Nanobody design against a Trichoplax fatty-acid binding domain

The target is a Trichoplax protein containing a cytosolic fatty-acid binding protein domain, with the sequence: MATFSSDNPICGKWKLDHSENFEEYLKAAGVGAIKRQLAKRTSHIEQTIKCLDGNKVAIKIWSRVLTKEDTYVIDEAIDEETLEGEKVKGTMTFDGTKLTNTMAGTKKSPAYTIRYIEGDNLVHEFHYSGTTCKRFYNRME

The starting nanobody has the sequence: QVQLVESGGGLVQAGGSLRLSCAASGFTVSDQIMYWYRQAPGKEREWVAAILKDGGKAEYADSVKGRFTISRDNAKNTVYLQMNSLKPEDTAVYYCYVLYNGEYWGQGTQVTVSA

The predicted pose of the binder on its target:
């Protein structure tokens, strides 16, 4: 199994640049119209991803309307709440290039997200019920 | 080629037990987190249990905790769901699931619990 190391390029501070298919993902996830409009208007989103000792990764997602912060131990489950407010068991895995969080306990099929580097960007994919959204982040200076 | 095949479903009276099997091919079950889901008629598919890579540690939905046990036999590349103290509300098609290089579902096995 690949080991998540402290020098992984995914770790760092990232700012949202743009998204693909975000509205359709929110609809598939059951997010109501009011919350979808708020999410669409919230363009300043930051992710801070810290590589920690002990095969751990701490991820903070910040915006002016929401902050989510969780620490994962690779290949172990945690109790977390989705950005949409569902209580789930999240399990973060690493395959050598991609961090994948599989979130069991959503109302439909499992939701999962994937984080990886593409060029100079962090790509954060969201998958739920066959719908995929990609969010592209630039590294902050 | 990834394939998941469930078996062991059937009709059982409330209070009874069943053991489901999920035979996997195309990947090694001990290298992945393996899941059971179920879907009752007219309802959304819901998570039941997961077995993690590390030592076979397991997680369960609250509705089945204490009654169901997920396990695996690595030599047979197979995951099991032991279901005890079955209730009519456990009636569903049960699916095995893995996220490997994509999402894979088995075809499901029917469990029917009569009052």
């Amino acid at each position: 199994m690949a080991t998540f190391s402290s020098d992984n390029p995914i770790c760092g501070k990232w700012k949202l640049d743009h998204s693909e298919n975000f509205e359709e993902y929110l609809k598939a996830a059951g997010v109501g119209a009011i919350k979808r409009q708020l999410a669409k208007r919230t363009s300043h989103i930051e992710q801070t991803i810290k590589c920690l000792d002990g095969n751990k990764v701490a991820i903070k997602i910040w915006s002016r309307v929401l902050t989510k912060e969780d620490t994962y131990v690779i290949d172990e489950a945690i109790d977390e709440e989705t950005l949409e407010g569902e209580k789930v068991k999240g399990t973060m895995t690493f395959d050598g290039t991609k961090l994948t969080n599989t979130m069991a306990g959503t109302k439909k099929s499992p939701a999962y997200t994937i984080r990886y580097i593409e060029g100079d960007n962090l790509v954060h994919e969201f998958h739920y019920s066959g719908t995929t959204c990609k969010r592209f982040y630039n590294r902050m200076e | 080629q990834v394939q998941l095949v469930e078996s062991g479903g059937g009709l059982v009276q409330a209070g009874g037990s069943l053991r489901l099997s999920c035979a996997a091919s195309g990947f090694t079950v001990s290298d992945q987190i393996m899941y059971w889901y179920r879907q009752a008629p007219g309802k959304e598919r819901e998570w039941v249990a997961a077995i993690l890579k590390d030592g076979g540690k397991a997680e369960y939905a609250d509705s089945v905790k204490g009654r169901f046990t997920i396990s695996r036999d690595n030599a047979k590349n197979t995951v099991y769901l032991q279901m005890n103290s079955l209730k009519p509300e456990d009636t569903a098609v049960y699916y095995c699931y893995v996220l490997y290089n994509g999402e894979y579902w088995g075809q499901g096995t029917q469990v029917t619990v009569s009052a």

Residues are numbered sequentially along each chain, without an antibody numbering scheme. The site on the target combines strand residues, including Lys89, Thr91, Thr93, Thr102, Ala104 and Tyr112, with loop residues, notably Asp75 to Ala77 and Gly105 to Pro110. The nanobody meets it with all three complementarity-determining regions (CDRs) and part of its framework. All structures and changes in binding described here are computed, and none has been confirmed by measurement. Each candidate is made from, and compared with, the working design, meaning the best one so far.

Candidate 1. Carrying aspartate 54 to serine and glutamate 59 to tryptophan, both in CDR2, the binder is predicted to improve on the starting design. Neither residue at position 54 makes a persistent target contact here. Trp59 lies against the target's Ala77 and Lys89, as glutamate did, but gives up the salt bridge to the lysine. Elsewhere, the binder's Tyr37 gains hydrogen bonds to the target backbone at Thr106 and Ser109. Because the substitutions arrive together, neither can be credited alone. Both enter the working design.

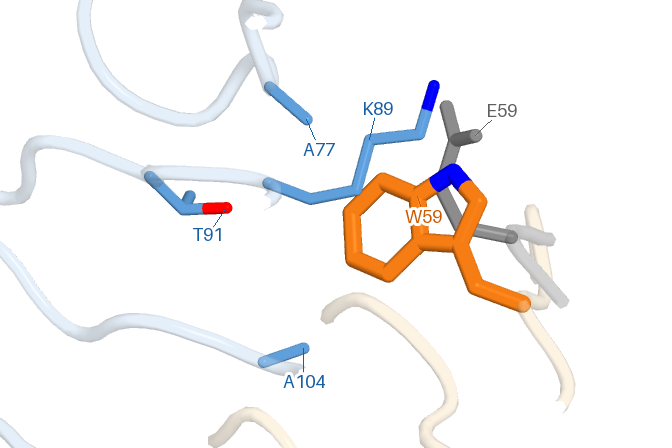
Glutamate 59 to tryptophan beside target Ala77 and Lys89, with the old side chain gray, the new one orange and target residues blue. The close-ups each come from a single predicted structure, whose polar contacts are dashed; the description keeps to bonds found in a majority of the models.

Candidate 2. Tyrosine 35 to leucine, in CDR1, gives a better predicted binder. The tyrosine touches the target's Thr102, Ala104 and Pro110, whereas leucine keeps only the alanine and proline. The binder's framework Trp105 also picks up contact with Pro110. A smaller aliphatic side chain plausibly suits this nonpolar patch and lets its neighbours settle closer. Leu35 is carried forward.

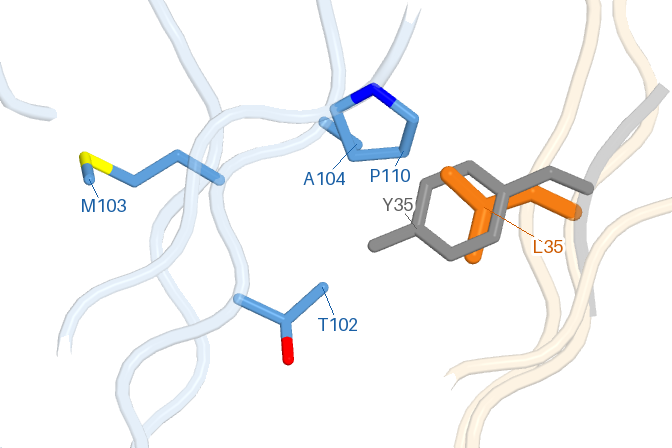
Tyrosine 35 to leucine near target Thr102, Ala104 and Pro110.

Candidate 3. The variant with glutamate 103 to tyrosine, in CDR3, suffers a large loss of predicted affinity. Both side chains rest against the target's Tyr112, so the contacts do not explain the result. Removing a negative charge from the vicinity of a lysine-rich target loop may contribute. The working design keeps Glu103.

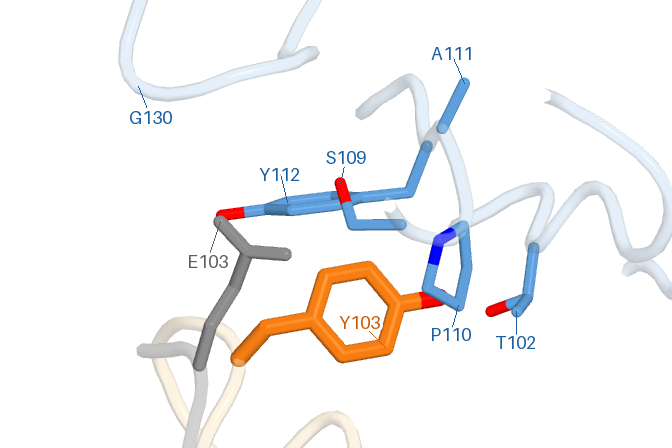
Glutamate 103 to tyrosine near target Ser109, Pro110 and Tyr112.

Candidate 4. The isoleucine 33 to tyrosine variant, altered in CDR1, shows reduced binding in the model. Isoleucine sits against the target's Thr91. Tyrosine retains that contact, adds a hydrogen bond to the same threonine and reaches Thr102. These additions bring no benefit, perhaps because a compact side chain fits the strand surface better than a long ring. Ile33 stays.

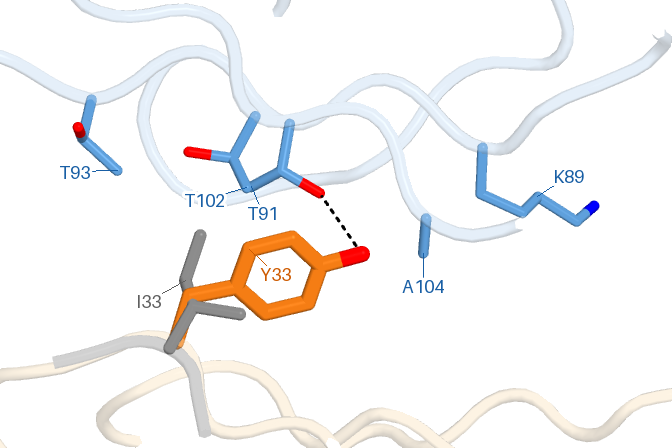
Isoleucine 33 to tyrosine near target Thr91, Thr93 and Thr102.

Candidate 5. With lysine 53 changed to arginine in CDR2, the binder is expected to bind better than the working design. Lysine forms a salt bridge with the target's Asp75. Arginine preserves the bridge and also lies against Thr93. Its longer reach and broad guanidinium group probably let it pair with the acid while covering the neighbouring strand. Arg53 joins the working design.

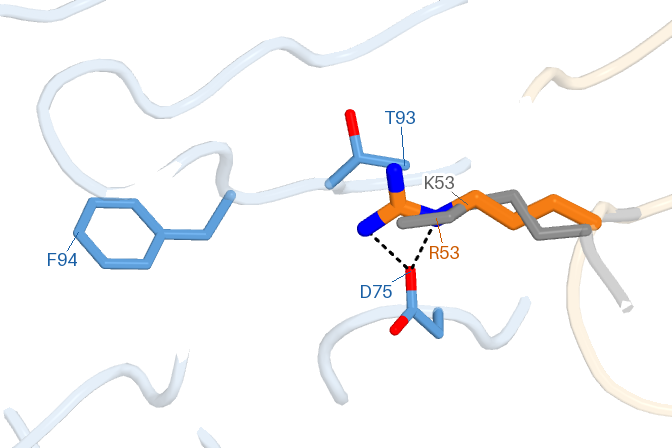
Lysine 53 to arginine near target Asp75, Thr93 and Phe94.

Candidate 6. Isoleucine 33 to histidine makes a worse predicted binder. Histidine keeps the contact with the target's Thr91 and extends to Thr93. As with tyrosine, a flat, more polar side chain may be a poor substitute for branched hydrocarbon against threonine methyl groups. The substitution is discarded.

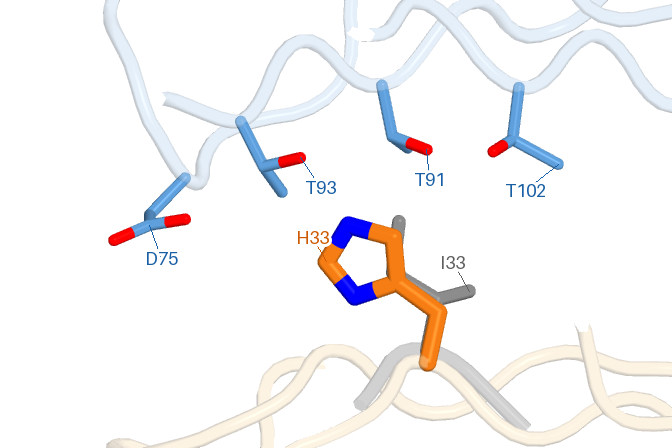
Isoleucine 33 to histidine near target Thr91 and Thr93.

Candidate 7. For tyrosine 97 to methionine, in CDR3, the prediction is a loss of affinity. Methionine still touches the target's Pro110, and the binder's Glu103 gains a hydrogen bond to Tyr112. However, the binder's Leu35 loses Ala104 and Pro110, and its Tyr37 loses the hydrogen bond to the Thr106 backbone. Aromatic rings stack well against proline, and this one may also hold the target loop in place for nearby binder residues. Tyr97 is retained.

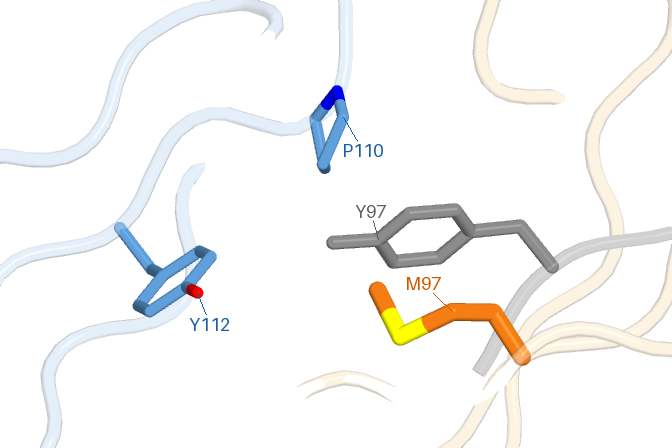
Tyrosine 97 to methionine near target Pro110 and Tyr112.

Candidate 8. The leucine 99 to tyrosine variant, altered in CDR3, shows greatly reduced predicted binding. Leucine rests against the target's Tyr112, while tyrosine spreads onto Thr100 and Ile114 as well. The wider footprint does not account for the loss, though accommodating a rigid ring could strain the loop. Leu99 stays.

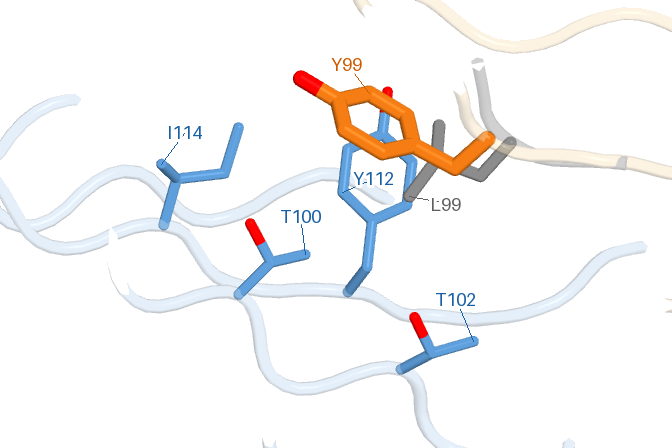
Leucine 99 to tyrosine near target Thr100, Tyr112 and Ile114.

Candidate 9. Carrying isoleucine 33 to leucine, the binder is impaired in computed binding relative to the working design. Leucine keeps the target's Thr91 and adds Thr102, but the binder's Tyr37 loses its hydrogen bond to the Ser109 backbone, and its Leu52 parts from Glu76. Since leucine and isoleucine are isomers, size and hydrophobicity cannot be the whole requirement. Branching close to the backbone, which tyrosine and histidine also lack, may be what matters. Ile33 is kept.

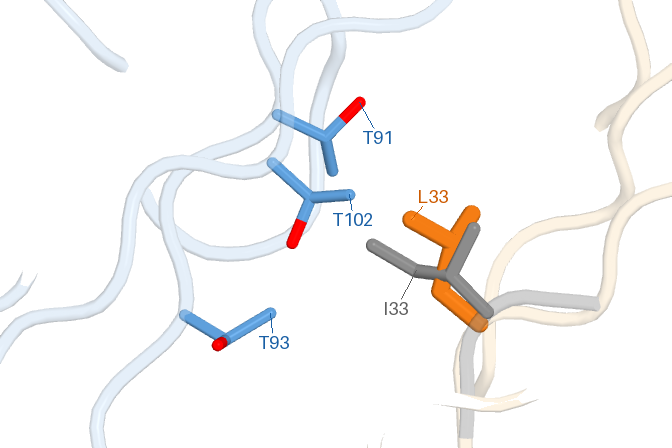
Isoleucine 33 to leucine near target Thr91, Thr93 and Thr102.

Candidate 10. Isoleucine 33 to phenylalanine together with arginine 53 to tyrosine gives a far worse predicted binder. Phe33 extends from the target's Thr91 to Thr102 and Ala104. Tyr53 stays against Thr93, but offers Asp75 a neutral hydrogen bond in place of a salt bridge. Both the altered shape and the lost charge could be costly, and their shares cannot be separated. Neither substitution is adopted.

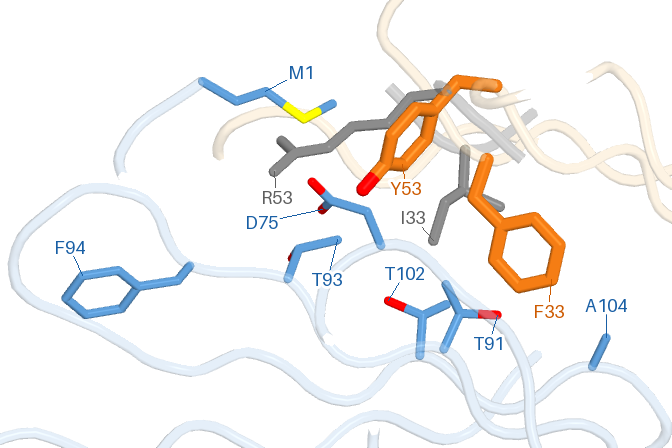
Isoleucine 33 to phenylalanine and arginine 53 to tyrosine near target Asp75, Thr91, Thr93, Thr102 and Ala104.

Candidate 11. The variant with serine 54 to glycine is roughly at parity in predicted affinity. In the working design, Ser54 now forms a hydrogen bond to the backbone of the target's Asp75, whereas glycine makes no lasting contact. The bond seems to be worth little, as is common where water can take the place of a partner. Ser54 remains.

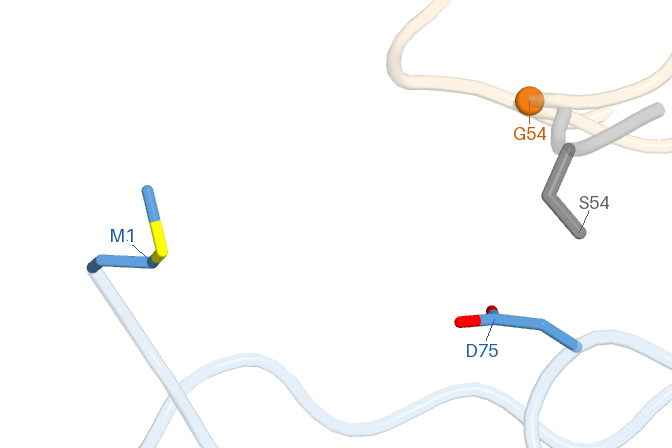
Serine 54 to glycine near target Met1 and Asp75.

Candidate 12. The leucine 99 to histidine variant shows sharply reduced binding in the model. Histidine remains against the target's Tyr112 and adds a hydrogen bond to it, so no lost contact explains the drop. Taken with the tyrosine result, this suggests that the position prefers an aliphatic side chain to a ring bearing polar atoms. The working design is unchanged.

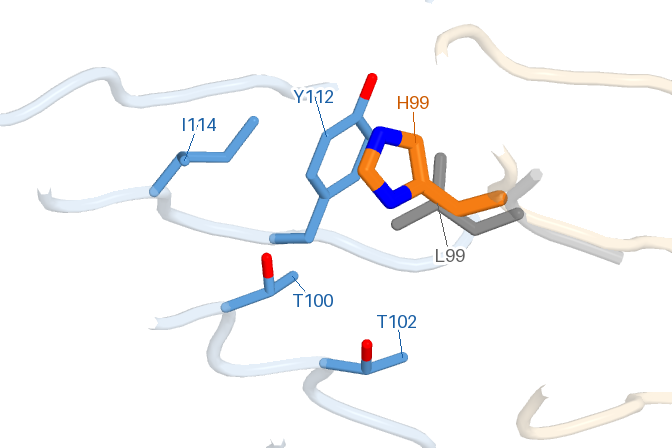
Leucine 99 to histidine near target Thr100, Thr102 and Tyr112.

Candidate 13. With tryptophan 59 to phenylalanine and glutamate 103 to tyrosine, the binder is predicted to bind less well than the working design. Phe59 touches the target's Ala77 and Lys89 just as tryptophan does. Tyr103 keeps Tyr112, reaches Ser109 and Pro110, and forms a hydrogen bond to the proline's backbone, while the binder's Ile33 loses Thr91. The result agrees with the poor showing of Tyr103 in candidate 3, but leaves the effect of Phe59 unresolved. Both are dropped.

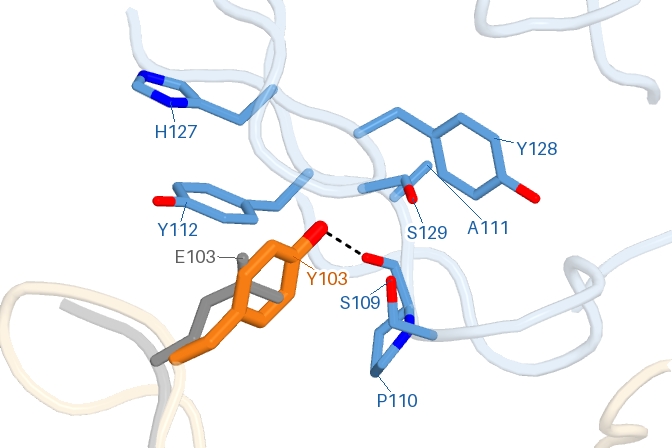
Glutamate 103 to tyrosine near target Ser109, Pro110 and Tyr112.

Candidate 14. Serine 54 to alanine brings essentially no change in predicted binding. The hydrogen bond to the target's Asp75 backbone disappears, and alanine only grazes Met1. Serine, glycine and alanine thus perform alike, which suggests that the hydroxyl is dispensable. The working design keeps serine.

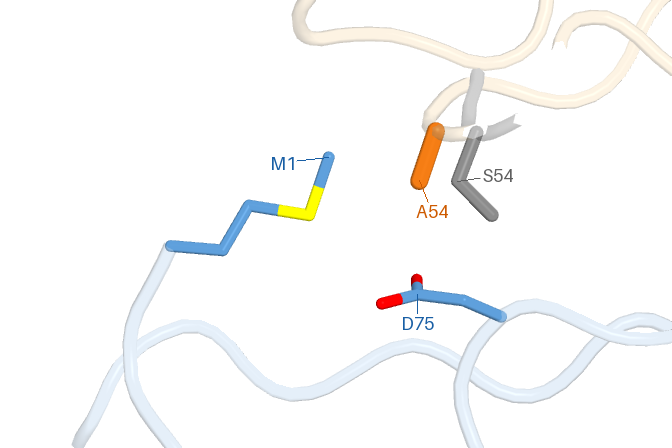
Serine 54 to alanine near target Met1 and Asp75.

Candidate 15. For tryptophan 59 to glutamate, a return to the starting residue, the prediction is a gain in affinity. Glutamate keeps the contacts with the target's Ala77 and Lys89 and restores the salt bridge to the lysine. The binder's framework Trp47 also gains contact with Lys89. Charge pairing appears to serve better here than aromatic bulk. The gain in candidate 1 may therefore have come from removing Asp54 from the neighbourhood of the target's acidic Asp75, although that substitution is not tested alone. Glu59 is carried forward.

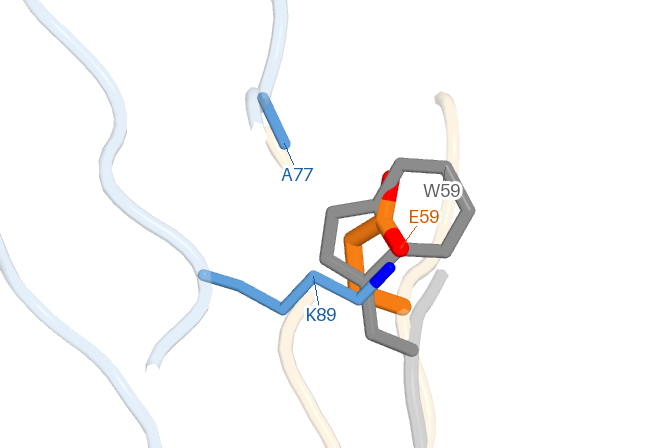
Tryptophan 59 to glutamate beside target Ala77 and Lys89.

Candidate 16. The leucine 99 to tyrosine variant, now made with Glu59 present, shows reduced predicted binding. Tyrosine touches the target's Thr100 in addition to the Tyr112 that leucine contacts. The penalty is milder than in candidate 8, but its recurrence supports a preference for an aliphatic residue. Leu99 is retained.

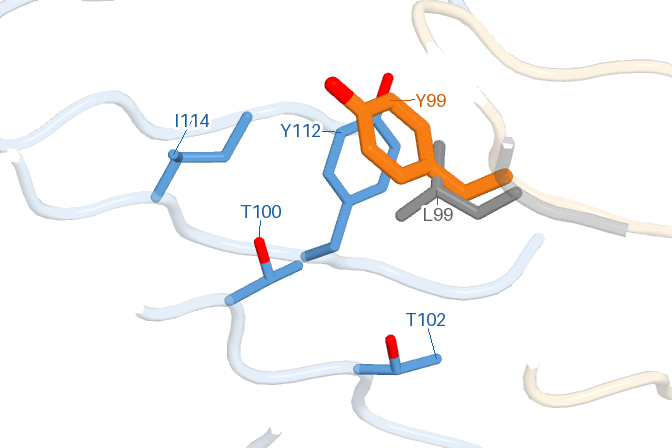
Leucine 99 to tyrosine near target Thr100, Thr102 and Tyr112.

Candidate 17. Carrying arginine 53 to leucine, the binder is impaired in modelled binding. Arginine in the working design touches the target's Met1, Asp75 and Thr93, with a salt bridge to the aspartate and a hydrogen bond to the Phe94 backbone. Leucine retains only a simple contact with Asp75. A shorter, nonpolar side chain can supply neither polar interaction, which probably explains the loss. Arg53 stays.

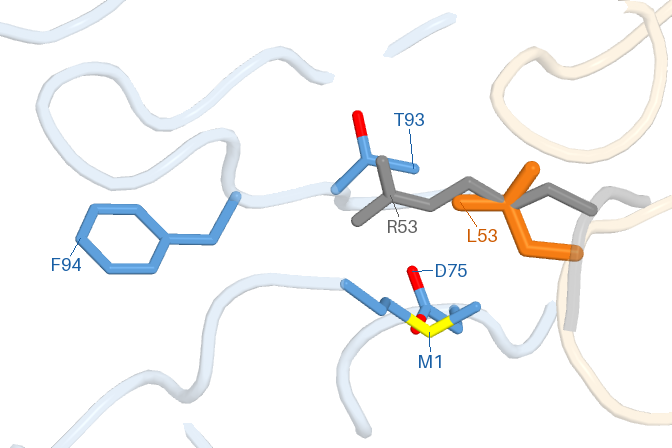
Arginine 53 to leucine near target Met1, Asp75, Thr93 and Phe94.

Candidate 18. Leucine 35 to phenylalanine with leucine 52 to phenylalanine, in CDR1 and CDR2 respectively, yields a far worse predicted binder. Phe35 keeps the target's Ala104 but trades Pro110 for Thr102, and Phe52 keeps Thr91 but trades Glu76 for Ala77. The binder's Ile33 also loses Thr93, and its Trp47 loses Lys89. The added bulk may displace neighbouring side chains, though neither ring can be blamed alone. Both leucines are kept.

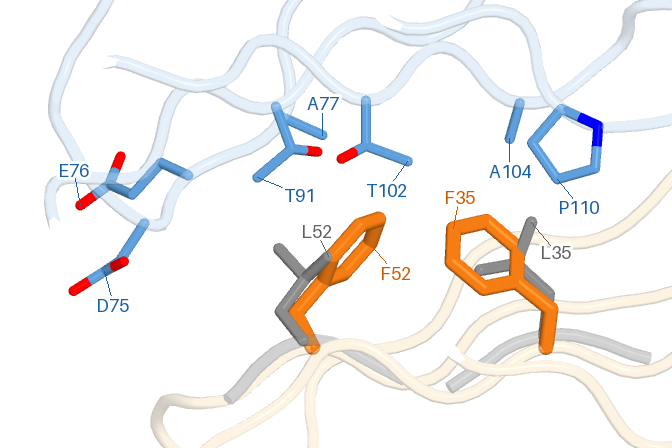
Leucines 35 and 52 to phenylalanine near target Glu76, Ala77, Thr91, Thr102, Ala104 and Pro110.

The best design overall is candidate 15, with the sequence: QVQLVESGGGLVQAGGSLRLSCAASGFTVSDQIMLWYRQAPGKEREWVAAILRSGGKAEYADSVKGRFTISRDNAKNTVYLQMNSLKPEDTAVYYCYVLYNGEYWGQGTQVTVSA

It differs from the start by tyrosine 35 to leucine, lysine 53 to arginine and aspartate 54 to serine. Its predicted binding is far better, and its interface is modelled with confidence.

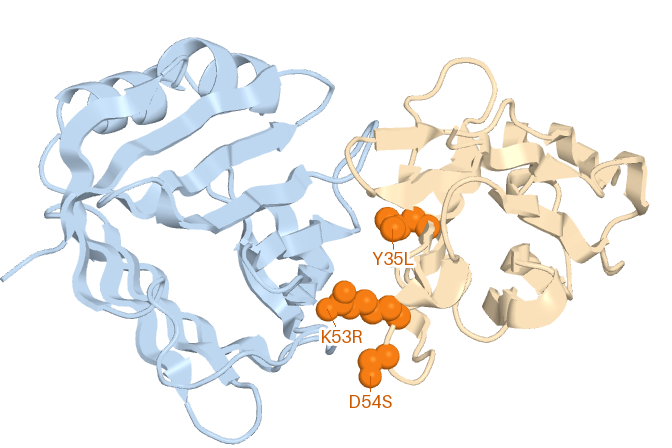
The final complex, with the target pale blue, the binder pale orange and side chains that differ from the start shown as orange spheres.

Against this target, the predictions favor compact aliphatic side chains over the strands, flanked by complementary charges. The binder's Ile33 suits the target's Thr91 and Thr93, Leu35 suits Ala104 and Pro110, and Leu99 suits Tyr112. The preferred charges are arginine at binder position 53, facing Asp75, and glutamate at 59, facing Lys89. Binder position 103 does better with glutamate than tyrosine, position 97 does better with tyrosine than methionine against Pro110, and position 54 accepts any of the small neutral residues tried.

The binder's framework also contributes in the model, though it is never varied. Tyr37, Arg45 and Trp105 hold the target loop between Thr106 and Pro110, Glu44 pairs with Lys108, and Trp47 covers Lys89, Ala104 and Gly105. The predictions argue against rings at binder positions 33, 35 and 99, against even leucine in place of Ile33, and against removing the positive charge at 53. They favor preserving shape and charge complementarity over simply adding contacts or hydrogen bonds.